# Fitting a nanobody to the helical face of a Lacal_2735 family protein

The helical face of this Lacal_2735 family protein, from Flavobacteriaceae, posed a problem of mixed chemistry. Aromatic and aliphatic side chains lay among charged and polar ones, so a binder had to cover hydrophobic surface without stranding groups that needed hydrogen bonds. All structures and binding effects described here were computed, and none was measured.

Target sequence: MENDELKNIRSWFGSLPEKRKFEIHQAARLTYNSCAIEGNSLSENETFNLIVSELYKREVGKSNKNEKSR

Starting nanobody: QVQLVESGGGLVQPGGSLRLSCAASGFNSSDYDSPSMGWFRQAPGQGLEAVAAINVQSGSTYYADSVKGRFTISRDNSKNTLYLQMNSLRAEDTAVYYCAAIVVLSDPSSLLSHYWGQGTLVTVSS

The predicted pose of the binder on its target:
């Protein structure tokens, strides 16, 4: 069941303008470097996916017919 | 495993041109849903800047304002190779240029995977 949510997030991310995708790419690198200095153990890819998931929740919460919360 | 290898960097005079290449290996047919590649750069003592990007499926592009009209991103459909044609180069274009990709399903437990190359140095100097 979590696979359906992952599929929706990937489809949504794929629909973003290229500018937005690459801004998120950059943000993930900056966040990863900042968190690694503080001793956070998330990988850069894990950080990227966390940011994507968070943005999806905000954007889909505005327009998704099947919204459960928010 | 996906690897990105940049080439084509070097020393060039202002007003000159270079073409950067990014060879992508380890892509397979499952990567069709991960359509975006692009270039970042980092000048000495500066942060990363997104330079140009392309959706490999649709062909939609993005360019930073600082490079519009001078740089062109493109991809060779038959070679898994991304290009950045850089014309009318200026001293402020001096940077390490990184190829980057966002791909789907290199890890089935992840939403997306992203990859970076090792960088290629471009120096624009008289």
């Amino acid at each position: 069941m979590e696979n359906d949510e992952l599929k929706n997030i990937r489809s949504w991310f794929g629909s973003l303008p290229e500018k937005r995708k690459f801004e998120i790419h950059q943000a993930a690198r900056l966040t990863y470097n900042s968190c690694a200095i503080e001793g956070n153990s998330l990988s850069e890819n894990e950080t990227f996916n966390l940011i994507v998931s968070e943005l999806y929740k905000r954007e889909v919460g505005k327009s998704n017919k099947n919204e459960k919360s928010r | 495993q996906v690897q990105l290898v940049e080439s084509g960097g070097g020393l060039v005079q202002p007003g000159g041109s270079l073409r950067l290449s990014c060879a992508a290996s380890g892509f397979n047919s499952s990567d069709y849903d991960s359509p975006s590649m692009g270039w970042f750069r980092q000048a000495p003592g500066q942060g990363l800047e997104a330079v140009a990007a392309i959706n490999v499926q649709s062909g939609s592009t993005y360019y930073a304002d600082s490079v519009k009209g001078r740089f062109t991103i493109s991809r060779d459909n038959s070679k898994n190779t991304l290009y950045l044609q850089m014309n009318s180069l200026r001293a402020e274009d001096t940077a390490v240029y990184y190829c980057a990709a966002i791909v789907v399903l290199s890890d089935p437990s992840s939403l997306l995977s992203h990859y970076w190359g090792q960088g290629t140095l471009v120096t624009v100097s008289s």

Numbering ran sequentially along each chain, without an antibody scheme. At each step a script mutated the running best nanobody, which was replaced only by a better predicted binder.

## Step 1: H to N at position 114

Binder H114, in CDR3, lay against target H25, E44, N45 and F48, hydrogen-bonding to H25 and, through its backbone, to N45. Mutation to N was predicted to strengthen binding and was carried forward. The smaller residue still touched H25 and F48, left E44, and gained a side-chain hydrogen bond to N45. This pairing of amides probably suited the site better.

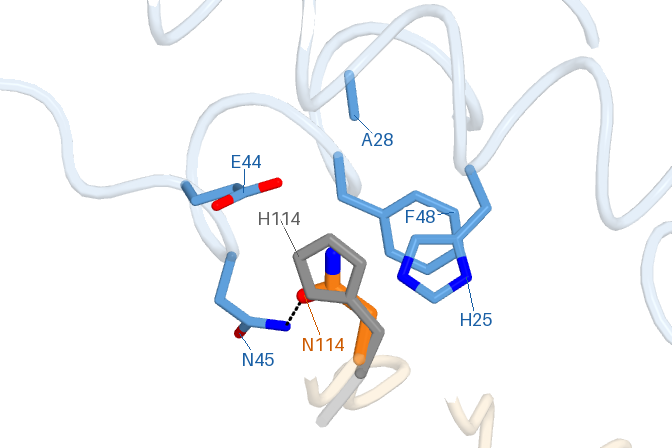
H to N at position 114, with the old side chain gray, the new one orange and target H25, A28, E44, N45 and F48 blue. Only one of the repeated predictions is pictured each time, with dashes for its possible hydrogen bonds; a bond that most other predictions lack is treated as absent in the text.

## Step 2: V to I at position 104, N to R at position 114

Binder V104 grazed target R10, while N114 bonded to target N45. With I and R in their places, the modelled interaction became much weaker. I104 rested on R10, and R114 formed a salt bridge with target E44 and a hydrogen bond to target H25. These apparently could not repay the loss of the N45 bond and of binder W116's hydrogen bonds to H25 and E44.

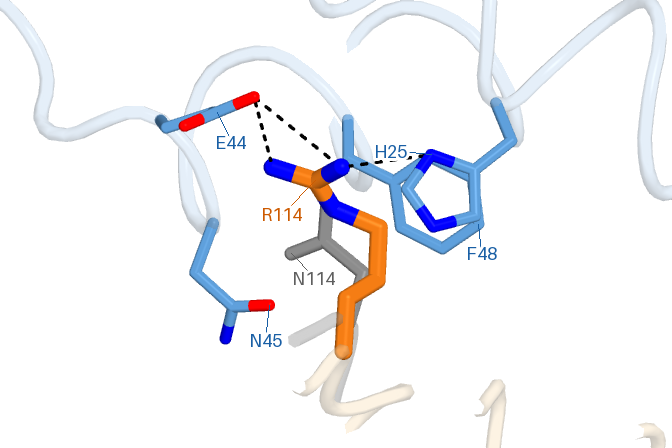
N to R at position 114, beside target H25, E44, N45 and F48.

## Step 3: L to P at position 105, L to W at position 111

Binder L105 made a backbone hydrogen bond to target R10, and L111 touched target L6 and N49. The double mutant was a better predicted binder and became the running best. P105 preserved the backbone bond, while W111 additionally reached target I9. The indole may have covered more hydrophobic surface and proline may have stiffened CDR3, but their effects were not separated.

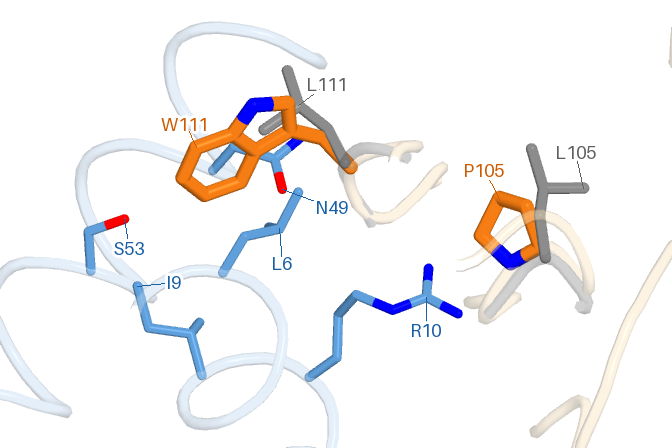
L to W at position 111 and L to P at position 105, with target L6, I9, R10, N49 and S53.

## Step 4: G to K at position 38, S to L at position 109

Binder G38, in CDR1, lightly touched target F22, and S109 skimmed target N3 and L6. The pair was predicted to weaken binding greatly. L109 met N3 and K38 pressed against target F22 and H25, while binder S36 and I102 lost contacts with target K21. A long, charged side chain at 38 may have disturbed the surrounding fit.

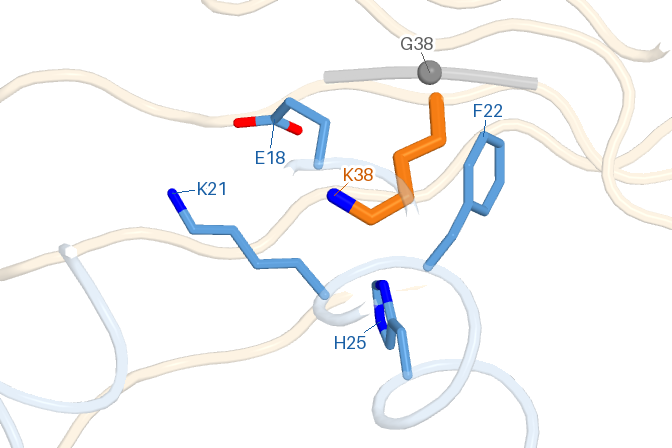
G to K at position 38, near target E18, K21, F22 and H25.

## Step 5: S to T at position 36, W to L at position 111

Binder S36 hydrogen-bonded to target E18 and K21, and W111 covered target L6, I9 and N49. Mutating both gave a poorer predicted binder. T36 kept its bonds and added contact with target F22, whereas L111 fell short of I9, making the missing indole the likelier cause.

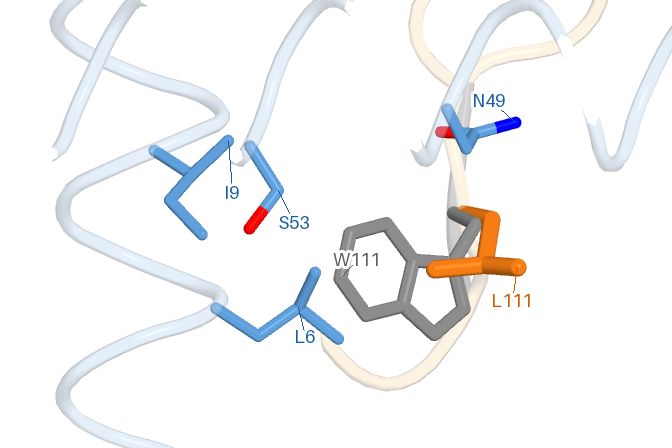
W to L at position 111, with target L6, I9, N49 and S53.

## Step 6: N to Y at position 55

Binder N55, in CDR2, rested against target E18. The modelled interaction got weaker with Y. The ring also lay against E18, so the contacts did not explain the loss.

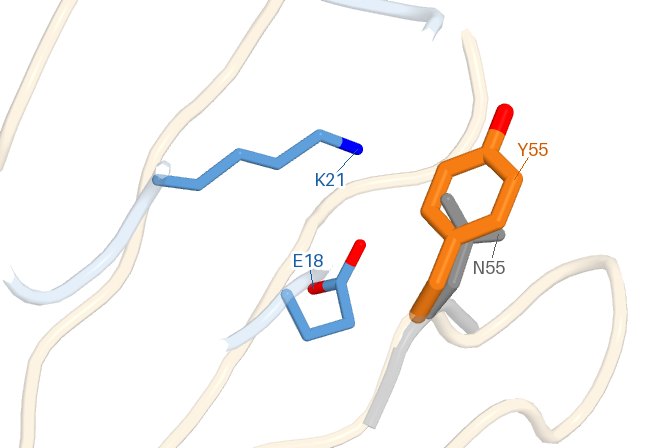
N to Y at position 55, beside target E18 and K21.

## Step 7: G to D at position 38

Binder G38 had only glancing contact with target F22. Introducing D was predicted to weaken binding. D38 lay against F22 and hydrogen-bonded to target H25, but the side-chain bonds from binder S36 to target K21 and binder N114 to target N45 disappeared. Since both charges had fared poorly here, crowding or burial of charge seemed a likely cause.

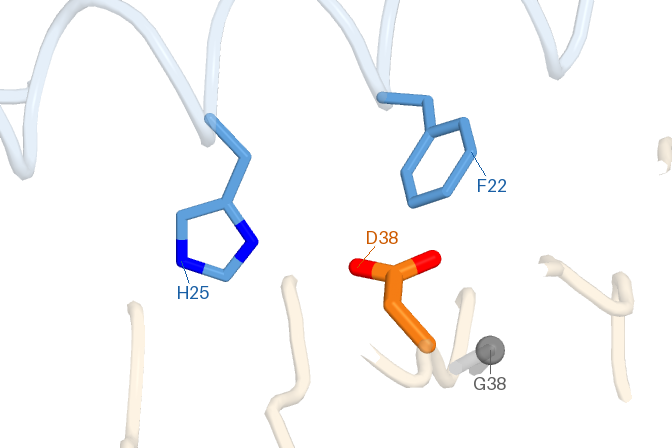
G to D at position 38, with target F22 and H25.

## Step 8: S to F at position 109

Binder S109 brushed target N3 and L6. Mutation to F left predicted binding essentially unchanged and was not kept. The ring settled on N3, a polar loop residue that probably offered little hydrophobic reward.

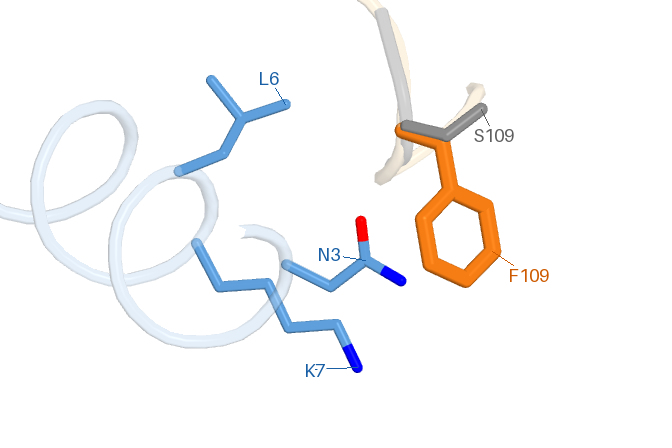
S to F at position 109, near target N3, L6 and K7.

## Step 9: Y to H at position 115

Binder Y115 had a backbone hydrogen bond to target H25. With H, the modelled interaction stayed about the same, and Y was retained. H115 only grazed H25, suggesting that the bond had contributed little.

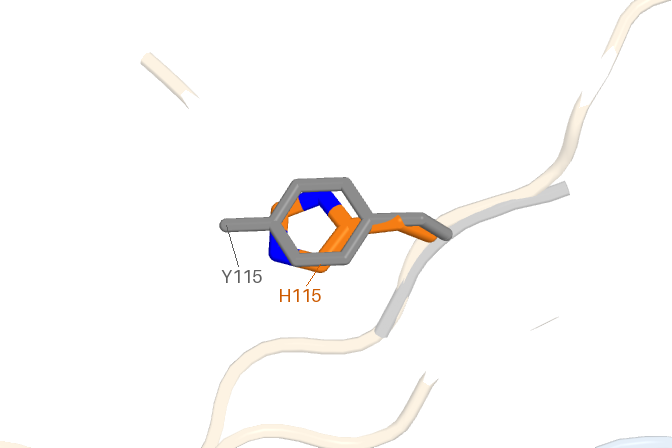
Y to H at position 115, with no target residue near enough to draw.

## Step 10: P to Y at position 105, N to H at position 114

Binder P105 bonded to target R10 through its backbone, and N114 to target N45 through its side chain. A much poorer predicted binder resulted from mutating them. Y105 kept the backbone bond; H114 bonded to target H25 and the backbone of target E44 but gave up the amide pairing. That loss, perhaps with a looser loop, could have outweighed the added contacts.

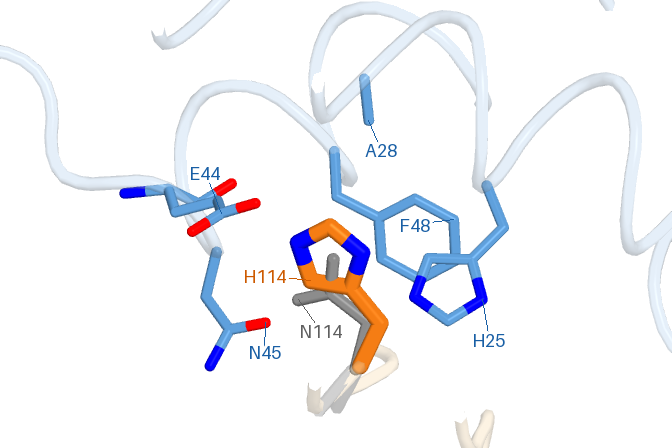
N to H at position 114, among target H25, A28, E44, N45 and F48.

## Step 11: S to R at position 106, N to Y at position 114

Binder S106 scarcely reached target R10, while N114 sat among target H25, N45 and F48. These mutations were predicted to weaken binding sharply. R106 remained peripheral. Y114 reached target A28 and hydrogen-bonded to target E44, but held N45 only through the backbone. Binder L112 lost its bond to N45 and binder W116 its bond to E44, suggesting that the large ring displaced its neighbours.

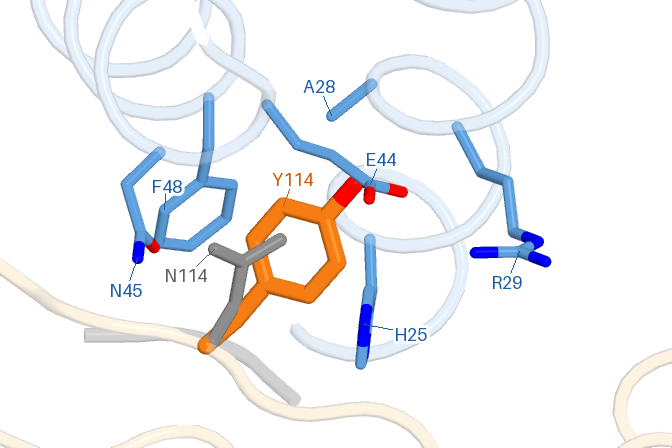
N to Y at position 114, with target H25, A28, R29, E44, N45 and F48.

## Step 12: N to H at position 114

Binder N114, paired with target N45, was now mutated alone. The modelled interaction weakened. H114 again bonded to target H25 and the E44 backbone, with only a backbone hydrogen bond to N45. As in step 1, the amide pairing appeared more valuable than broader contact.

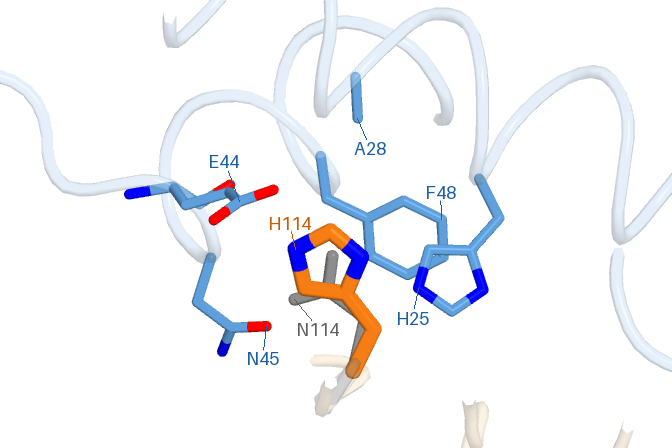
N to H at position 114, beside target H25, A28, E44, N45 and F48.

## Step 13: V to I at position 104, S to K at position 113

Binder V104 and S113 made marginal contact with target R10 and N45, respectively. Together the mutations were predicted to strengthen binding, and both entered the running best. K113 stayed marginal, while I104 lay more fully against R10. Its extra carbon was a plausible, though not isolated, source of the gain, which also pointed to R114 as the liability in step 2.

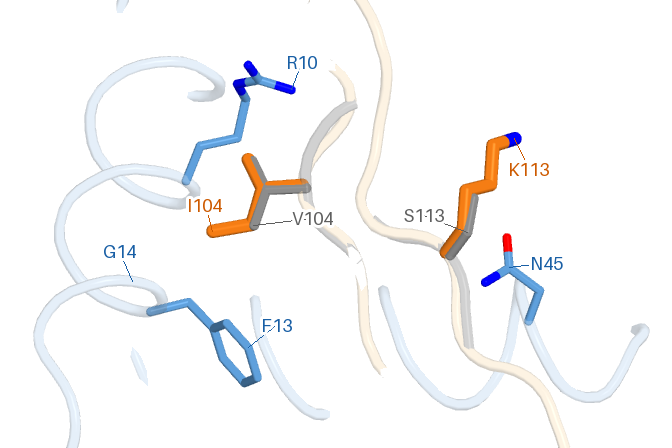
V to I at position 104 and S to K at position 113, with target R10, F13, G14 and N45.

## Step 14: S to T at position 60

Binder S60, in CDR2, lay at the fringe of target E18. T made no appreciable difference to predicted binding and was dropped. It remained equally peripheral, although binder Y62 lost its contact with E18.

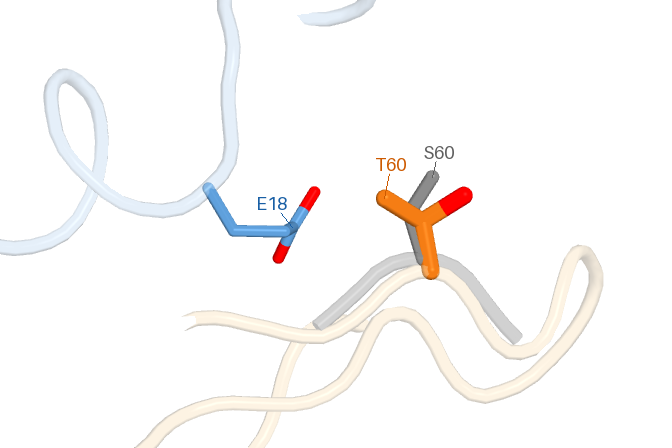
S to T at position 60, near target E18.

## Step 15: S to Y at position 110

Binder S110 made a backbone hydrogen bond to target R10. The Y variant was a comparable predicted binder, so the running best stood. That bond persisted, and binder P108 and W111 gained contacts with target K7 and M1, respectively, perhaps offset by binder D107 losing its backbone bond to R10.

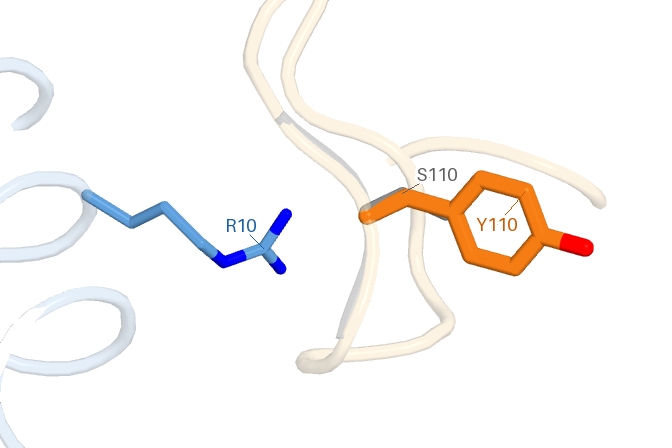
S to Y at position 110, beside target R10.

## Step 16: P to L at position 35, I to K at position 54

Binder P35 had no consistent target contact, and I54 just reached target E18. The modelled interaction got stronger, and both mutations were kept. Neither new side chain added contacts, but binder D33 formed a salt bridge with target R10 and binder S36 met target F22. The benefit was probably indirect, perhaps through a shift in CDR1.

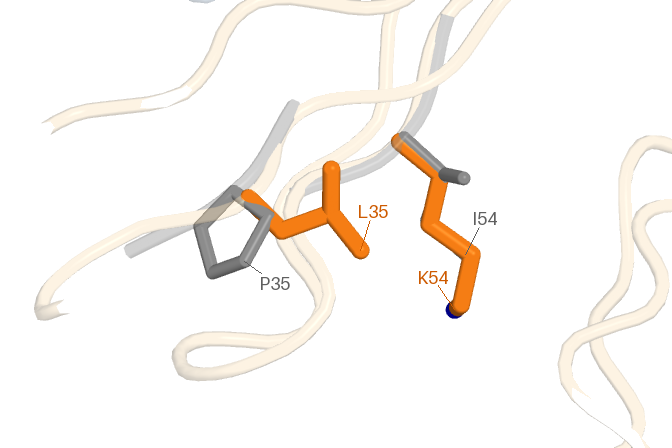
I to K at position 54 and P to L at position 35, with no target residue near enough to draw.

## Step 17: W to L at position 111, N to H at position 114

Binder W111 covered target L6, I9 and N49, and N114 bonded to target N45. Restoring both starting residues produced a far poorer predicted binder. L111 lost I9, and H114 exchanged the amide pairing for bonds to target H25 and E44. The drop exceeded that in step 12, consistent with a separate contribution from the indole.

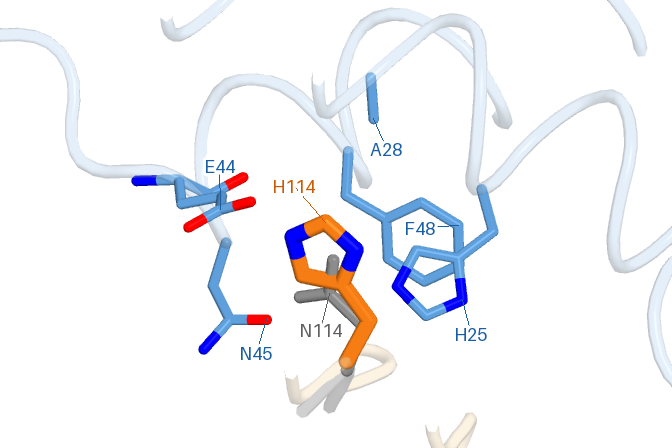
N to H at position 114, with target H25, A28, E44, N45 and F48.

## Step 18: D to E at position 107, N to H at position 114

Binder D107 had a backbone bond to target R10, and N114 its side-chain bond to target N45. The pair was predicted to weaken binding severely. E107 preserved its bond, and H114 bonded to target H25 but lost the amide pairing. Binder L112 and W116 also lost bonds to N45 and H25, respectively, which may have deepened the penalty.

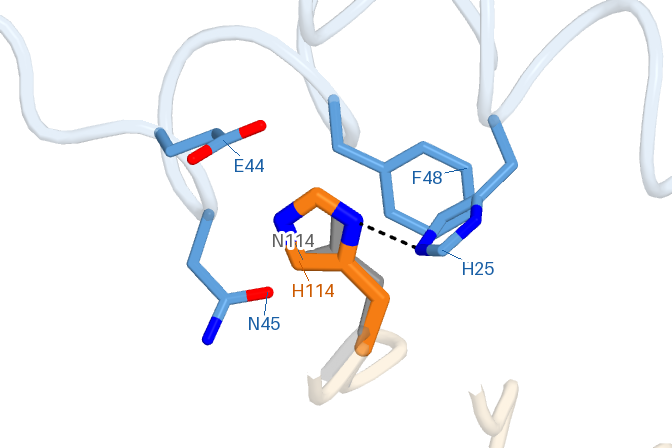
N to H at position 114, near target H25, E44, N45 and F48.

## What the predictions favored

The best design overall combined the mutations of steps 1, 3, 13 and 16. It was a far better predicted binder than the start, with a confidently modelled interface.

Final nanobody: QVQLVESGGGLVQPGGSLRLSCAASGFNSSDYDSLSMGWFRQAPGQGLEAVAAKNVQSGSTYYADSVKGRFTISRDNSKNTLYLQMNSLRAEDTAVYYCAAIVIPSDPSSWLKNYWGQGTLVTVSS

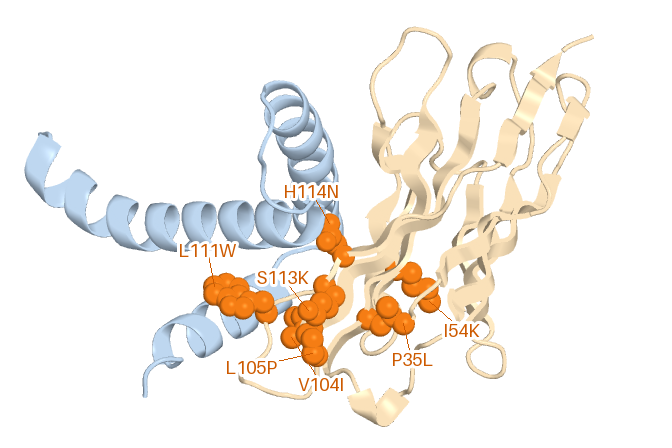
The final complex, with the target pale blue, the binder pale orange and side chains that differ from the start as orange spheres.

The predictions favored a hydrophobic CDR3 surface: binder I102 and L112 against target F13 and F48, I104 against target R10 and F13, and a large aromatic at 111 reaching target I9. Framework residues F40, L48 and W116 covered the target helix from F22 to R29, although these, like I102 and L112, were never varied. Target R10 served as a polar anchor, held by backbone bonds from binder positions 105, 107 and 110 and a salt bridge from binder D33.

The clearest preference was for a small amide at binder position 114, paired with target N45. The predictions also favored keeping G38 and N55 in the binder, while added bulk at 60, 109 or 110 brought no gain. They argued against H, R or Y at 114, charged side chains at 38 and Y at 55, even where such residues made new contacts.